# Fitting a minibinder to a bacterial VOC domain-containing protein

The surface this binder covers is formed by a helix, the edge of a sheet and the loops between them, with small hydrophobic side chains lying among charged ones. It belongs to a bacterial VOC domain-containing protein, and the binder is a helical miniprotein of 92 residues. Every structure and outcome here comes from computation, and no affinity has been measured.

Target sequence: MKNHLSLYVSNLVASADFYTRFLGVEPVKIKADYAKFELLDSGLVLSLVQNPERVNAGFGHVGFVVESADAVQAWQTQAEQRGVQIALIEQQTRCCYALQDKFWVHDPDGVQWEVYAFHEDSEWNDPEFSSQVVKEQAHAVCCSQ

Starting binder: HPRIRRLARRLRRLRRILQRLLDEGAPPRLQSRYADAAAVVAYHNFTAITRAGPEAASPSEHRANRRGLRRLARYLREAAERRRRSGEDPNQ

Predicted starting complex, target first:
Amino acid sequence: MKNHLSLYVSNLVASADFYTRFLGVEPVKIKADYAKFELLDSGLVLSLVQNPERVNAGFGHVGFVVESADAVQAWQTQAEQRGVQIALIEQQTRCCYALQDKFWVHDPDGVQWEVYAFHEDSEWNDPEFSSQVVKEQAHAVCCSQ
Amino acid sequence: HPRIRRLARRLRRLRRILQRLLDEGAPPRLQSRYADAAAVVAYHNFTAITRAGPEAASPSEHRANRRGLRRLARYLREAAERRRRSGEDPNQ
């Protein structure tokens, strides 16, 4: 089984470059208004469709679940080496009622991508993920804030 | 960086050819072939610039590259819209 995600993007070439660096693979197809990535290991098929008027990054977020904290760190390091800016790092945090390690990146249109490892369920979230606690600029991101 | 310069020259040439084809009302399939080729070259040029890292190009050069890509995207979108208004099928 494969999973398919299709995103409207404002600039095809810029988005294709971002996903090349984030995913570590080149697109299998590039047209003037379309690009496709196929990730053999994860089974994701990602399509980028250039349509600036229909870009919507406010749908929440998407991501990859990986097997361990080491796998999260390995992906983060490789993405940084390919020039991706890491938006946020959360280690051993209780978010979405789960204990997790993760990092976040944002694509050129603001789509939020997380890469996380699930460790265990939790009956609570850490206090810094409450919407009532906003103190400074760099506040924590949890469950698509 | 010699590869980035080669790709930039090739992209500029493809954009000029594409503009001429659009102005002359060339068949949609021919316009699409050049637009796709321009997109492939633009992708490799942009990727080569970003792969070289922040030190390989100044912040103003990075901004200029992004502006150039936006102009190409707008141009291709306008070309496709022009073909639709004229009743031409882009798949022919």

The target's helix presents Val13, Ala14, Ala16, Asp17, Thr20 and Arg21. Beside it lie Pro27 in a loop, Ile30 and Lys31 in a strand, and Ala32 and Asp33 in the following loop. The binder faces them with its second and third helices. Each round makes one or more mutations in the current lead, the best binder so far, and is judged against it.

## Round 1

What happens when A35V and V40I are made together in the binder's second helix?

The pair is predicted to be deleterious, so the starting design remains the current lead. Ala35 only grazes target Ala32, whereas Val35 rests against it, and binder Ala39 settles there too. Ile40 meets target Ile30 just as Val40 does. The added contact therefore does not explain the loss. Branching next to the backbone makes valine less suited to a helix than alanine, which may matter, but the two mutations cannot be separated here.

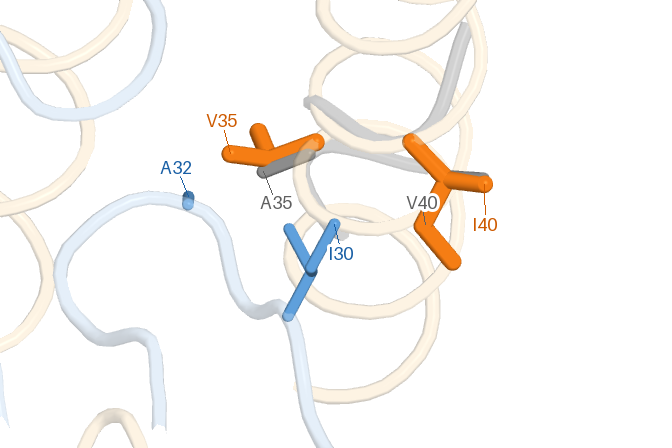
V40I and A35V beside target Ile30 and Ala32, with old side chains in gray, new ones in orange and target residues in blue. In every panel, a dashed line is a polar contact in that particular model; only those that persist from model to model count as bonds in the text.

## Round 2

How does the binder fare with A39T and F46R, both in the second helix?

It is more likely to bind, by the model, and becomes the current lead. Phe46 lies across target Val13, Ala14 and Asp17. Arg46 covers the same residues and adds a salt bridge to Asp17. Arginine suits such a spot, since its hydrocarbon stem can cover nonpolar groups while its tip pairs with an acid.

Thr39 sits against target Lys31 and Ala32, which alanine only brushes, while binder Arg77 loses touch with target Pro52. Either mutation could contribute to the gain, and both are carried forward.

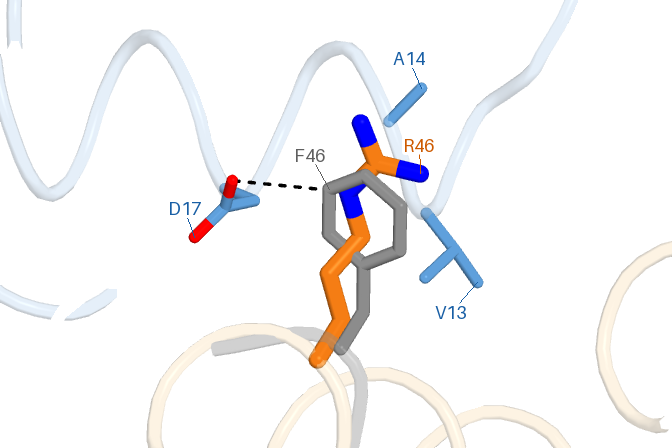
F46R with target Val13, Ala14 and Asp17.

## Round 3

What follows from combining D36W, Y43L and R46M along the second helix?

The predicted effect is strongly negative, and the model can no longer place the binder with confidence. In the current lead, Asp36 leans on target Lys31 and hydrogen-bonds to the backbone of Ala32. Tyr43 touches target Ala16, Thr20, Pro27 and Ile30 and hydrogen-bonds to Thr20, while Arg46 pairs with Asp17.

The replacements are all largely nonpolar and poorly equipped to reproduce those bonds. That is a plausible cause, although no single mutation can be blamed.

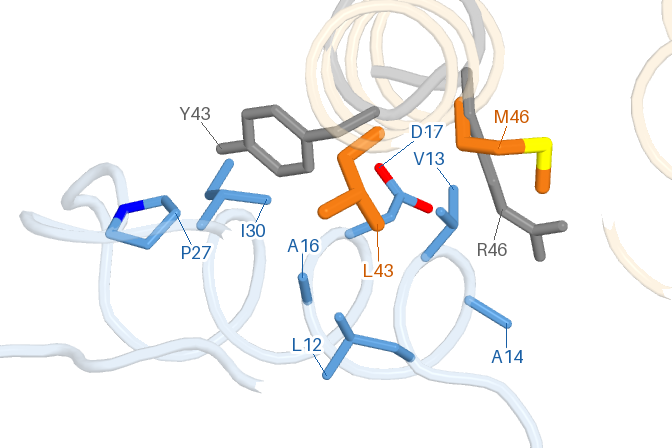
Y43L and R46M, laid onto the earlier design's pose, near target Val13, Ala16, Asp17, Pro27 and Ile30.

## Round 4

Where do Y43N and T50V, two turns apart on the second helix, leave the design?

They make it a much poorer predicted binder, with no dependable docking position. Asparagine can form hydrogen bonds, but it is probably too short to span the gap that the tyrosine ring fills between the target's helix and Ile30. Valine resembles Thr50 in shape but lacks the hydroxyl that bonds to target Asp17. Either loss could matter, and neither mutation is kept.

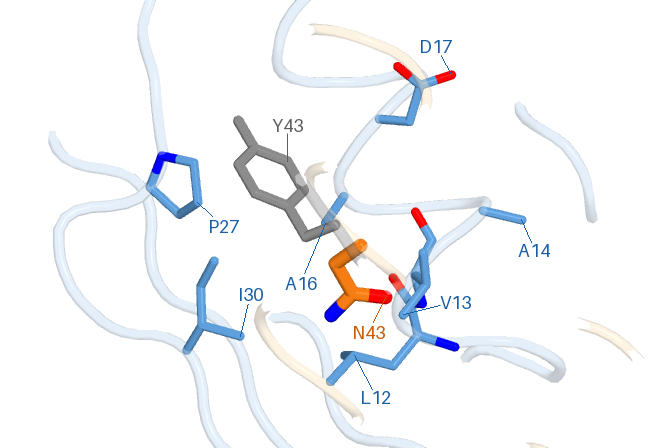
Y43N, laid onto the earlier design's pose, near target Ala16, Asp17, Pro27 and Ile30.

## Round 5

What does A35I do on its own in the second helix?

The variant is less likely to bind, by the model, and is set aside. Ile35 makes firm contact with target Ala32, which alanine scarcely reaches. Elsewhere, binder Thr39 gains contact with target Ile30, and binder Ala80 and Arg83 engage target Asp33, the arginine through a salt bridge.

Against those gains, binder Leu69 comes away from target Val13. The larger side chain may shift the binder unfavorably, but the contacts give no clear explanation.

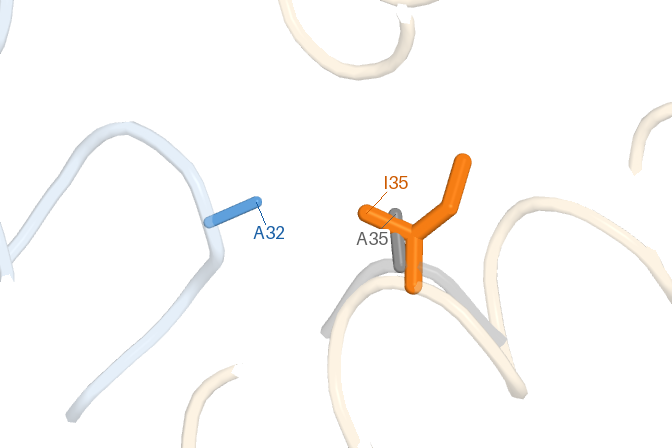
A35I next to target Ala32.

## Round 6

How do R15I in the first helix, P27S in a binder loop and S86A in the third helix affect the design?

Together they are predicted to be beneficial, and all three enter the current lead. None of these positions keeps a steady contact with the target before or after, so contacts cannot explain the result. An effect on the binder's own fold is possible, since alanine generally favors a helix more than serine does, but the credit cannot be assigned.

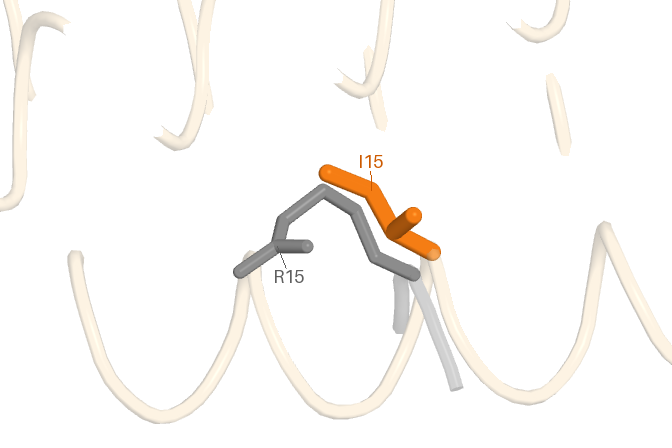
R15I, with no target residue close enough to be drawn.

## Round 7

What is the effect of Y43Q alone, in the second helix?

It is predicted to be highly deleterious, leaving the binder's placement uncertain, and Tyr43 stays. This round isolates a position previously changed only alongside others. Glutamine offers hydrogen bonding and more reach than asparagine, but no broad, flat face to lay against target Ala16, Pro27 and Ile30.

Leucine, tried in round 3, offers grease without a hydroxyl for target Thr20. A reasonable inference is that this site favors tyrosine's combination of a large ring and a polar tip.

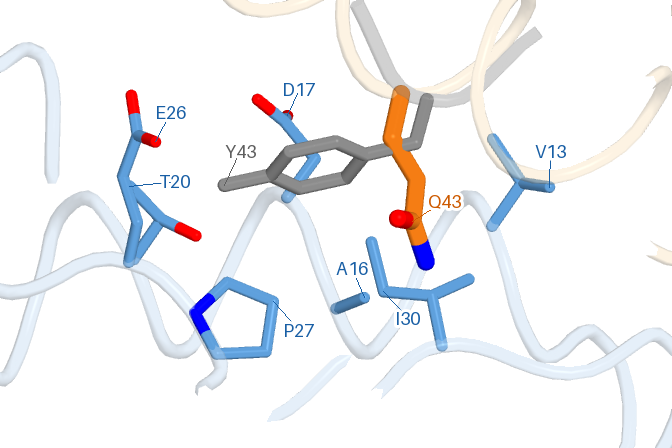
Y43Q, laid onto the earlier design's pose, near target Ala16, Thr20, Pro27 and Ile30.

## Round 8

How does the second helix respond to A35M?

The predicted effect is negative, so the current lead is unchanged. Methionine, like alanine, only skims target Ala32, and binder Thr50 loses its close fit against target Asp17.

Methionine is unbranched and comfortable in helices, so the branching noted in round 1 cannot be a general explanation for this position. Extra bulk here appears to offer no advantage, whether or not it reaches the target.

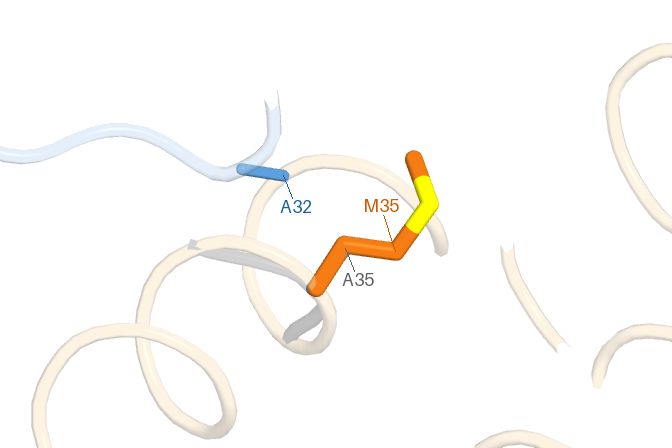
A35M next to target Ala32.

## Round 9

What comes of L76N in the binder's third helix?

The result is a better predicted binder, which takes over as the current lead. Leu76 has only glancing contact with target Ala32. Asn76 nestles against that residue and hydrogen-bonds to its backbone, while binder Arg83 gains a salt bridge to target Asp33.

Loops often leave backbone groups free to bond, and an amide can satisfy them where leucine cannot. This probably contributes to the gain. The salt bridge may help too, though round 5 shows that it does not guarantee improvement.

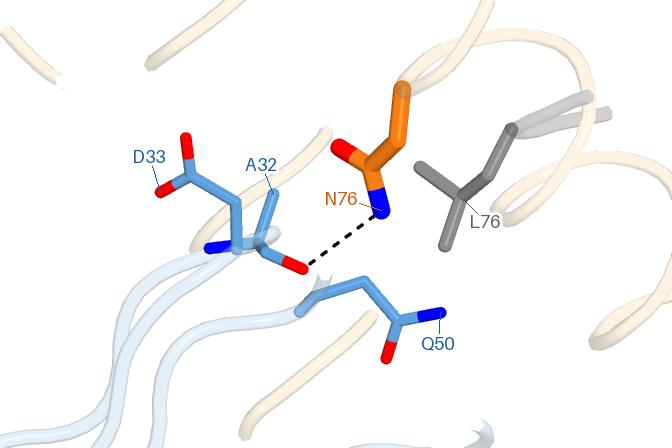
L76N with target Ala32, Asp33 and Gln50.

## Round 10

What happens with Y75E, N76D and R83H, all in the third helix?

The design becomes far less likely to bind, by the model, and has no reliable pose. In the current lead, Tyr75 lightly touches target Ala32, Asn76 bonds to that residue's backbone, and Arg83 pairs with target Asp33.

Aspartate lacks asparagine's hydrogen-bond donor, and histidine is shorter than arginine and mostly uncharged. Adding acids while removing a positive charge near target Asp33 may also cause repulsion. The individual effects are unresolved, and all three mutations are dropped.

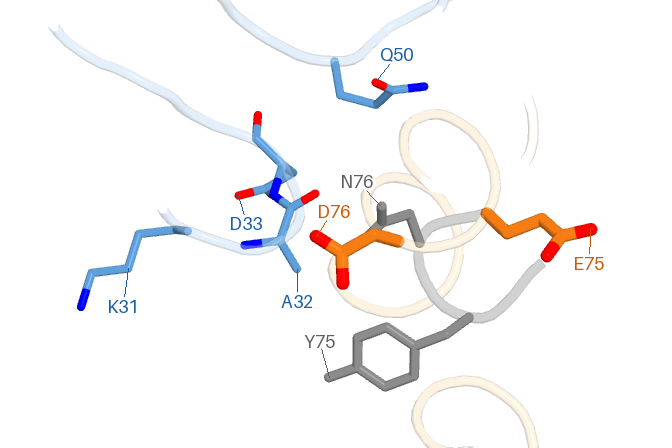
N76D and Y75E, laid onto the earlier design's pose, with target Lys31, Ala32, Asp33 and Gln50.

## Round 11

How does L69Y, earlier in the third helix, change the prediction?

It gives a much poorer predicted binder, and Leu69 is retained. Leucine rests on target Val13, a natural pairing of aliphatic side chains. Tyrosine gives up that contact and merely brushes target Asn11, while binder Thr39 parts from target Ile30. The longer, rigid ring probably fits badly here and disturbs how the helices sit on the target.

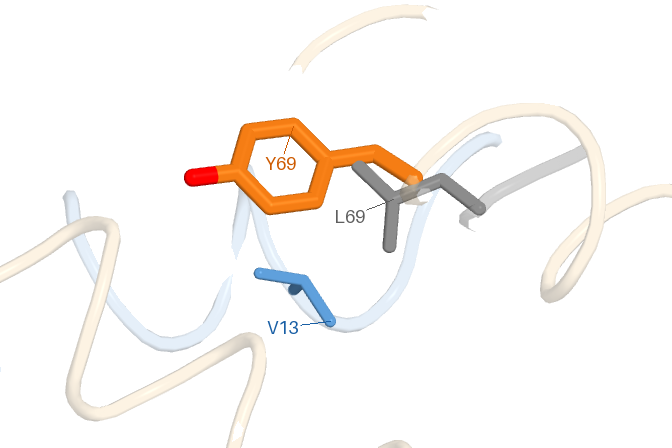
L69Y near target Val13.

## Round 12

What results from pairing Y43N in the second helix with N76L in the third?

The predicted effect is sharply negative, with no trustworthy arrangement of the complex, and the current lead stands. The mutations remove both the ring beside target Thr20 and Ile30 and the amide that bonds to the backbone of target Ala32.

Earlier leads dock with Leu76, whereas every variant lacking Tyr43 has lost its pose. Y43N is therefore the likelier main cause, though it is not tested alone.

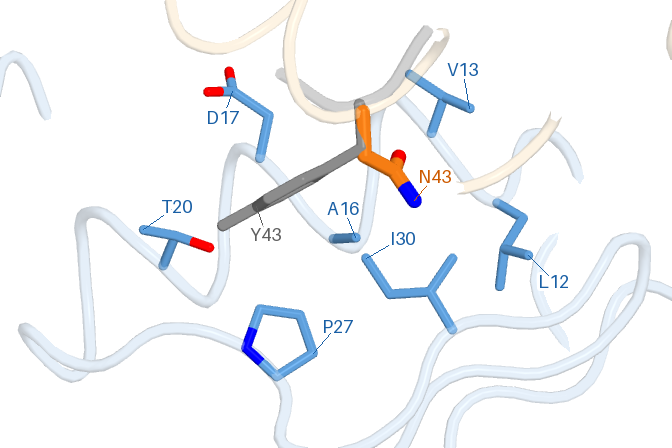
Y43N, laid onto the earlier design's pose, near target Ala16, Thr20, Pro27 and Ile30.

## Round 13

How do A35E, A42L and R46D play out together in the second helix?

The combination is predicted to be severely deleterious and is discarded. Glu35 stays at the fringe of target Ala32, and Leu42 touches target Val13 as Ala42 does. Asp46, however, puts a negative charge close to target Asp17, replacing a salt bridge with likely repulsion.

Binder Leu69 also leaves target Val13, and Asn76 loses its contact and hydrogen bond with target Ala32. The charge reversal is the most obvious suspect, but the bulkier residues at 35 and 42 may share the blame.

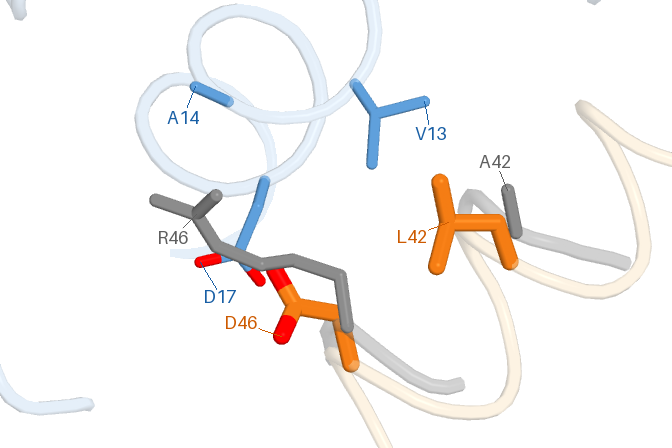
R46D and A42L with target Val13, Ala14 and Asp17.

## Round 14

What does R46F do as a single mutation in the second helix?

It leaves the design less likely to bind, by the model, so Arg46 stays. Phenylalanine still covers target Val13, Ala14 and Asp17, but the salt bridge disappears, and binder Ala42 loses contact with Val13.

This reverses half of round 2 and shows that arginine is preferred here with Thr39 held constant, probably because it complements Asp17. Whether Thr39 helps by itself remains unknown.

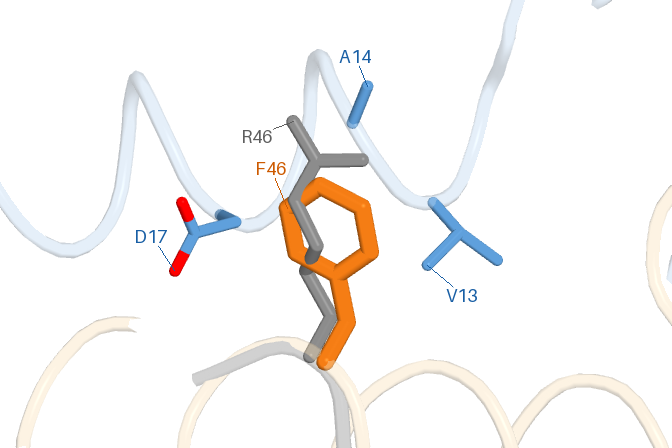
R46F with target Val13, Ala14 and Asp17.

## Round 15

Where does N76S, in the third helix, leave the binder?

The variant is a poorer predicted binder and is not adopted. Ser76 preserves the hydrogen bond to the backbone of target Ala32, but its side chain lies against target Asp33 instead of Ala32.

The bond alone thus seems insufficient to explain asparagine's advantage. Of the residues tried here, only asparagine is seen to combine that bond with a snug fit against Ala32.

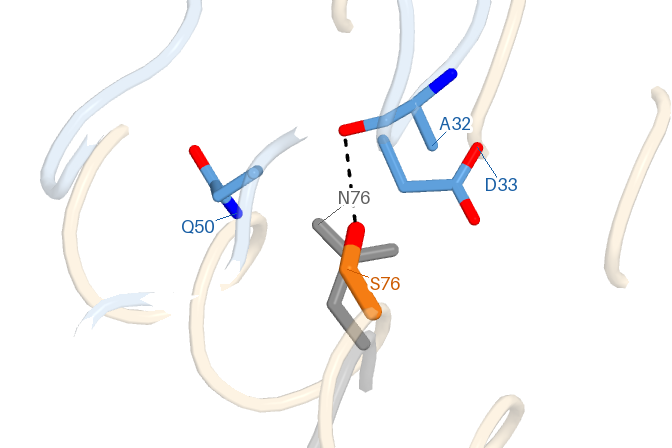
N76S with target Ala32, Asp33 and Gln50.

## Round 16

What is the outcome of D36P and H44F in the second helix?

The pair is predicted to be very deleterious, and the model finds no convincing placement for the binder. Neither mutation is kept. Proline cannot reproduce Asp36's hydrogen bond to the backbone of target Ala32, and it tends to distort a helix. His44 makes only marginal contact with target Glu26, so D36P is the more plausible cause, although H44F cannot be cleared.

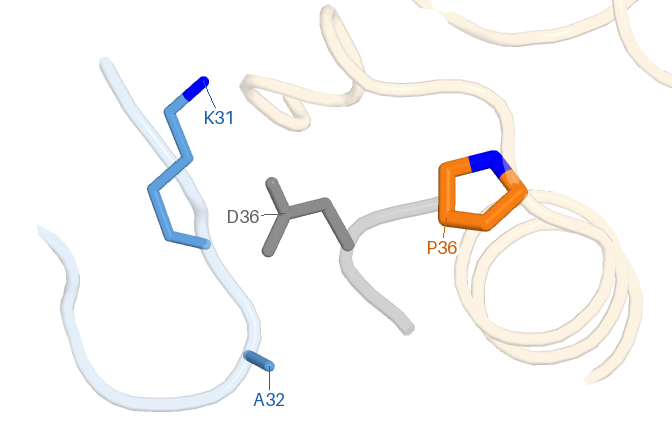
D36P, laid onto the earlier design's pose, with target Lys31 and Ala32.

## The resulting design

The best design overall is the lead from round 9, carrying R15I, P27S, A39T, F46R, L76N and S86A. It is a far better predicted binder than the starting design, and its interface is modelled with confidence.

Final binder: HPRIRRLARRLRRLIRILQRLLDEGASPRLQSRYADAATVVAYHNRTAITRAGPEAASPSEHRANRRGLRRLARYNREAAERRRRAGEDPNQ

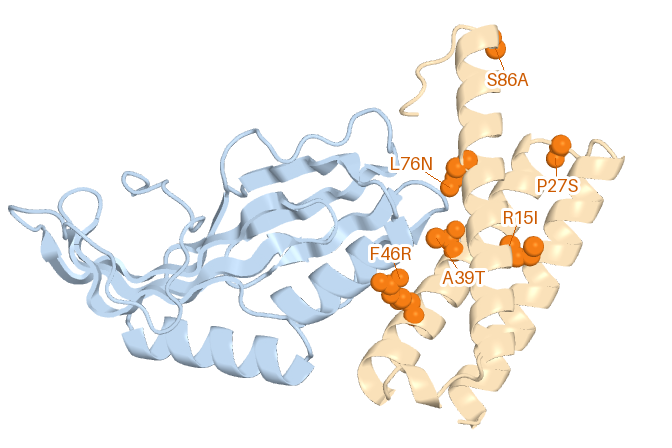
The whole final complex, with the target in pale blue, the binder in pale orange and side chains that differ from the start as orange spheres.

## What this target wants from a binder

Along the target's helix, the predictions favor tyrosine at binder position 43, with its ring against target Ala16, Pro27 and Ile30 and its hydroxyl bonded to Thr20. They favor arginine at 46 to cover target Val13 and Ala14 while pairing with Asp17, and leucine over tyrosine at 69 against Val13. Binder Thr50 also bonds to Asp17, Ala42 touches Val13 and Val40 meets Ile30, though none is tested alone.

At the target's Ala32 loop, the predictions favor close-fitting polar side chains that bond to the backbone. The evidence is direct for binder Asn76 and suggestive for Asp36. Binder Thr39 adds contact nearby, and Arg83 supplies a positive partner for target Asp33.

The predictions discourage replacing binder Tyr43, enlarging Ala35 and, less certainly, putting proline at 36 or acids near target Asp17 and Asp33. Overall, they reward side chains that match both the shape and the polarity of their site, and extra hydrophobic contact at the rim is no substitute for that match.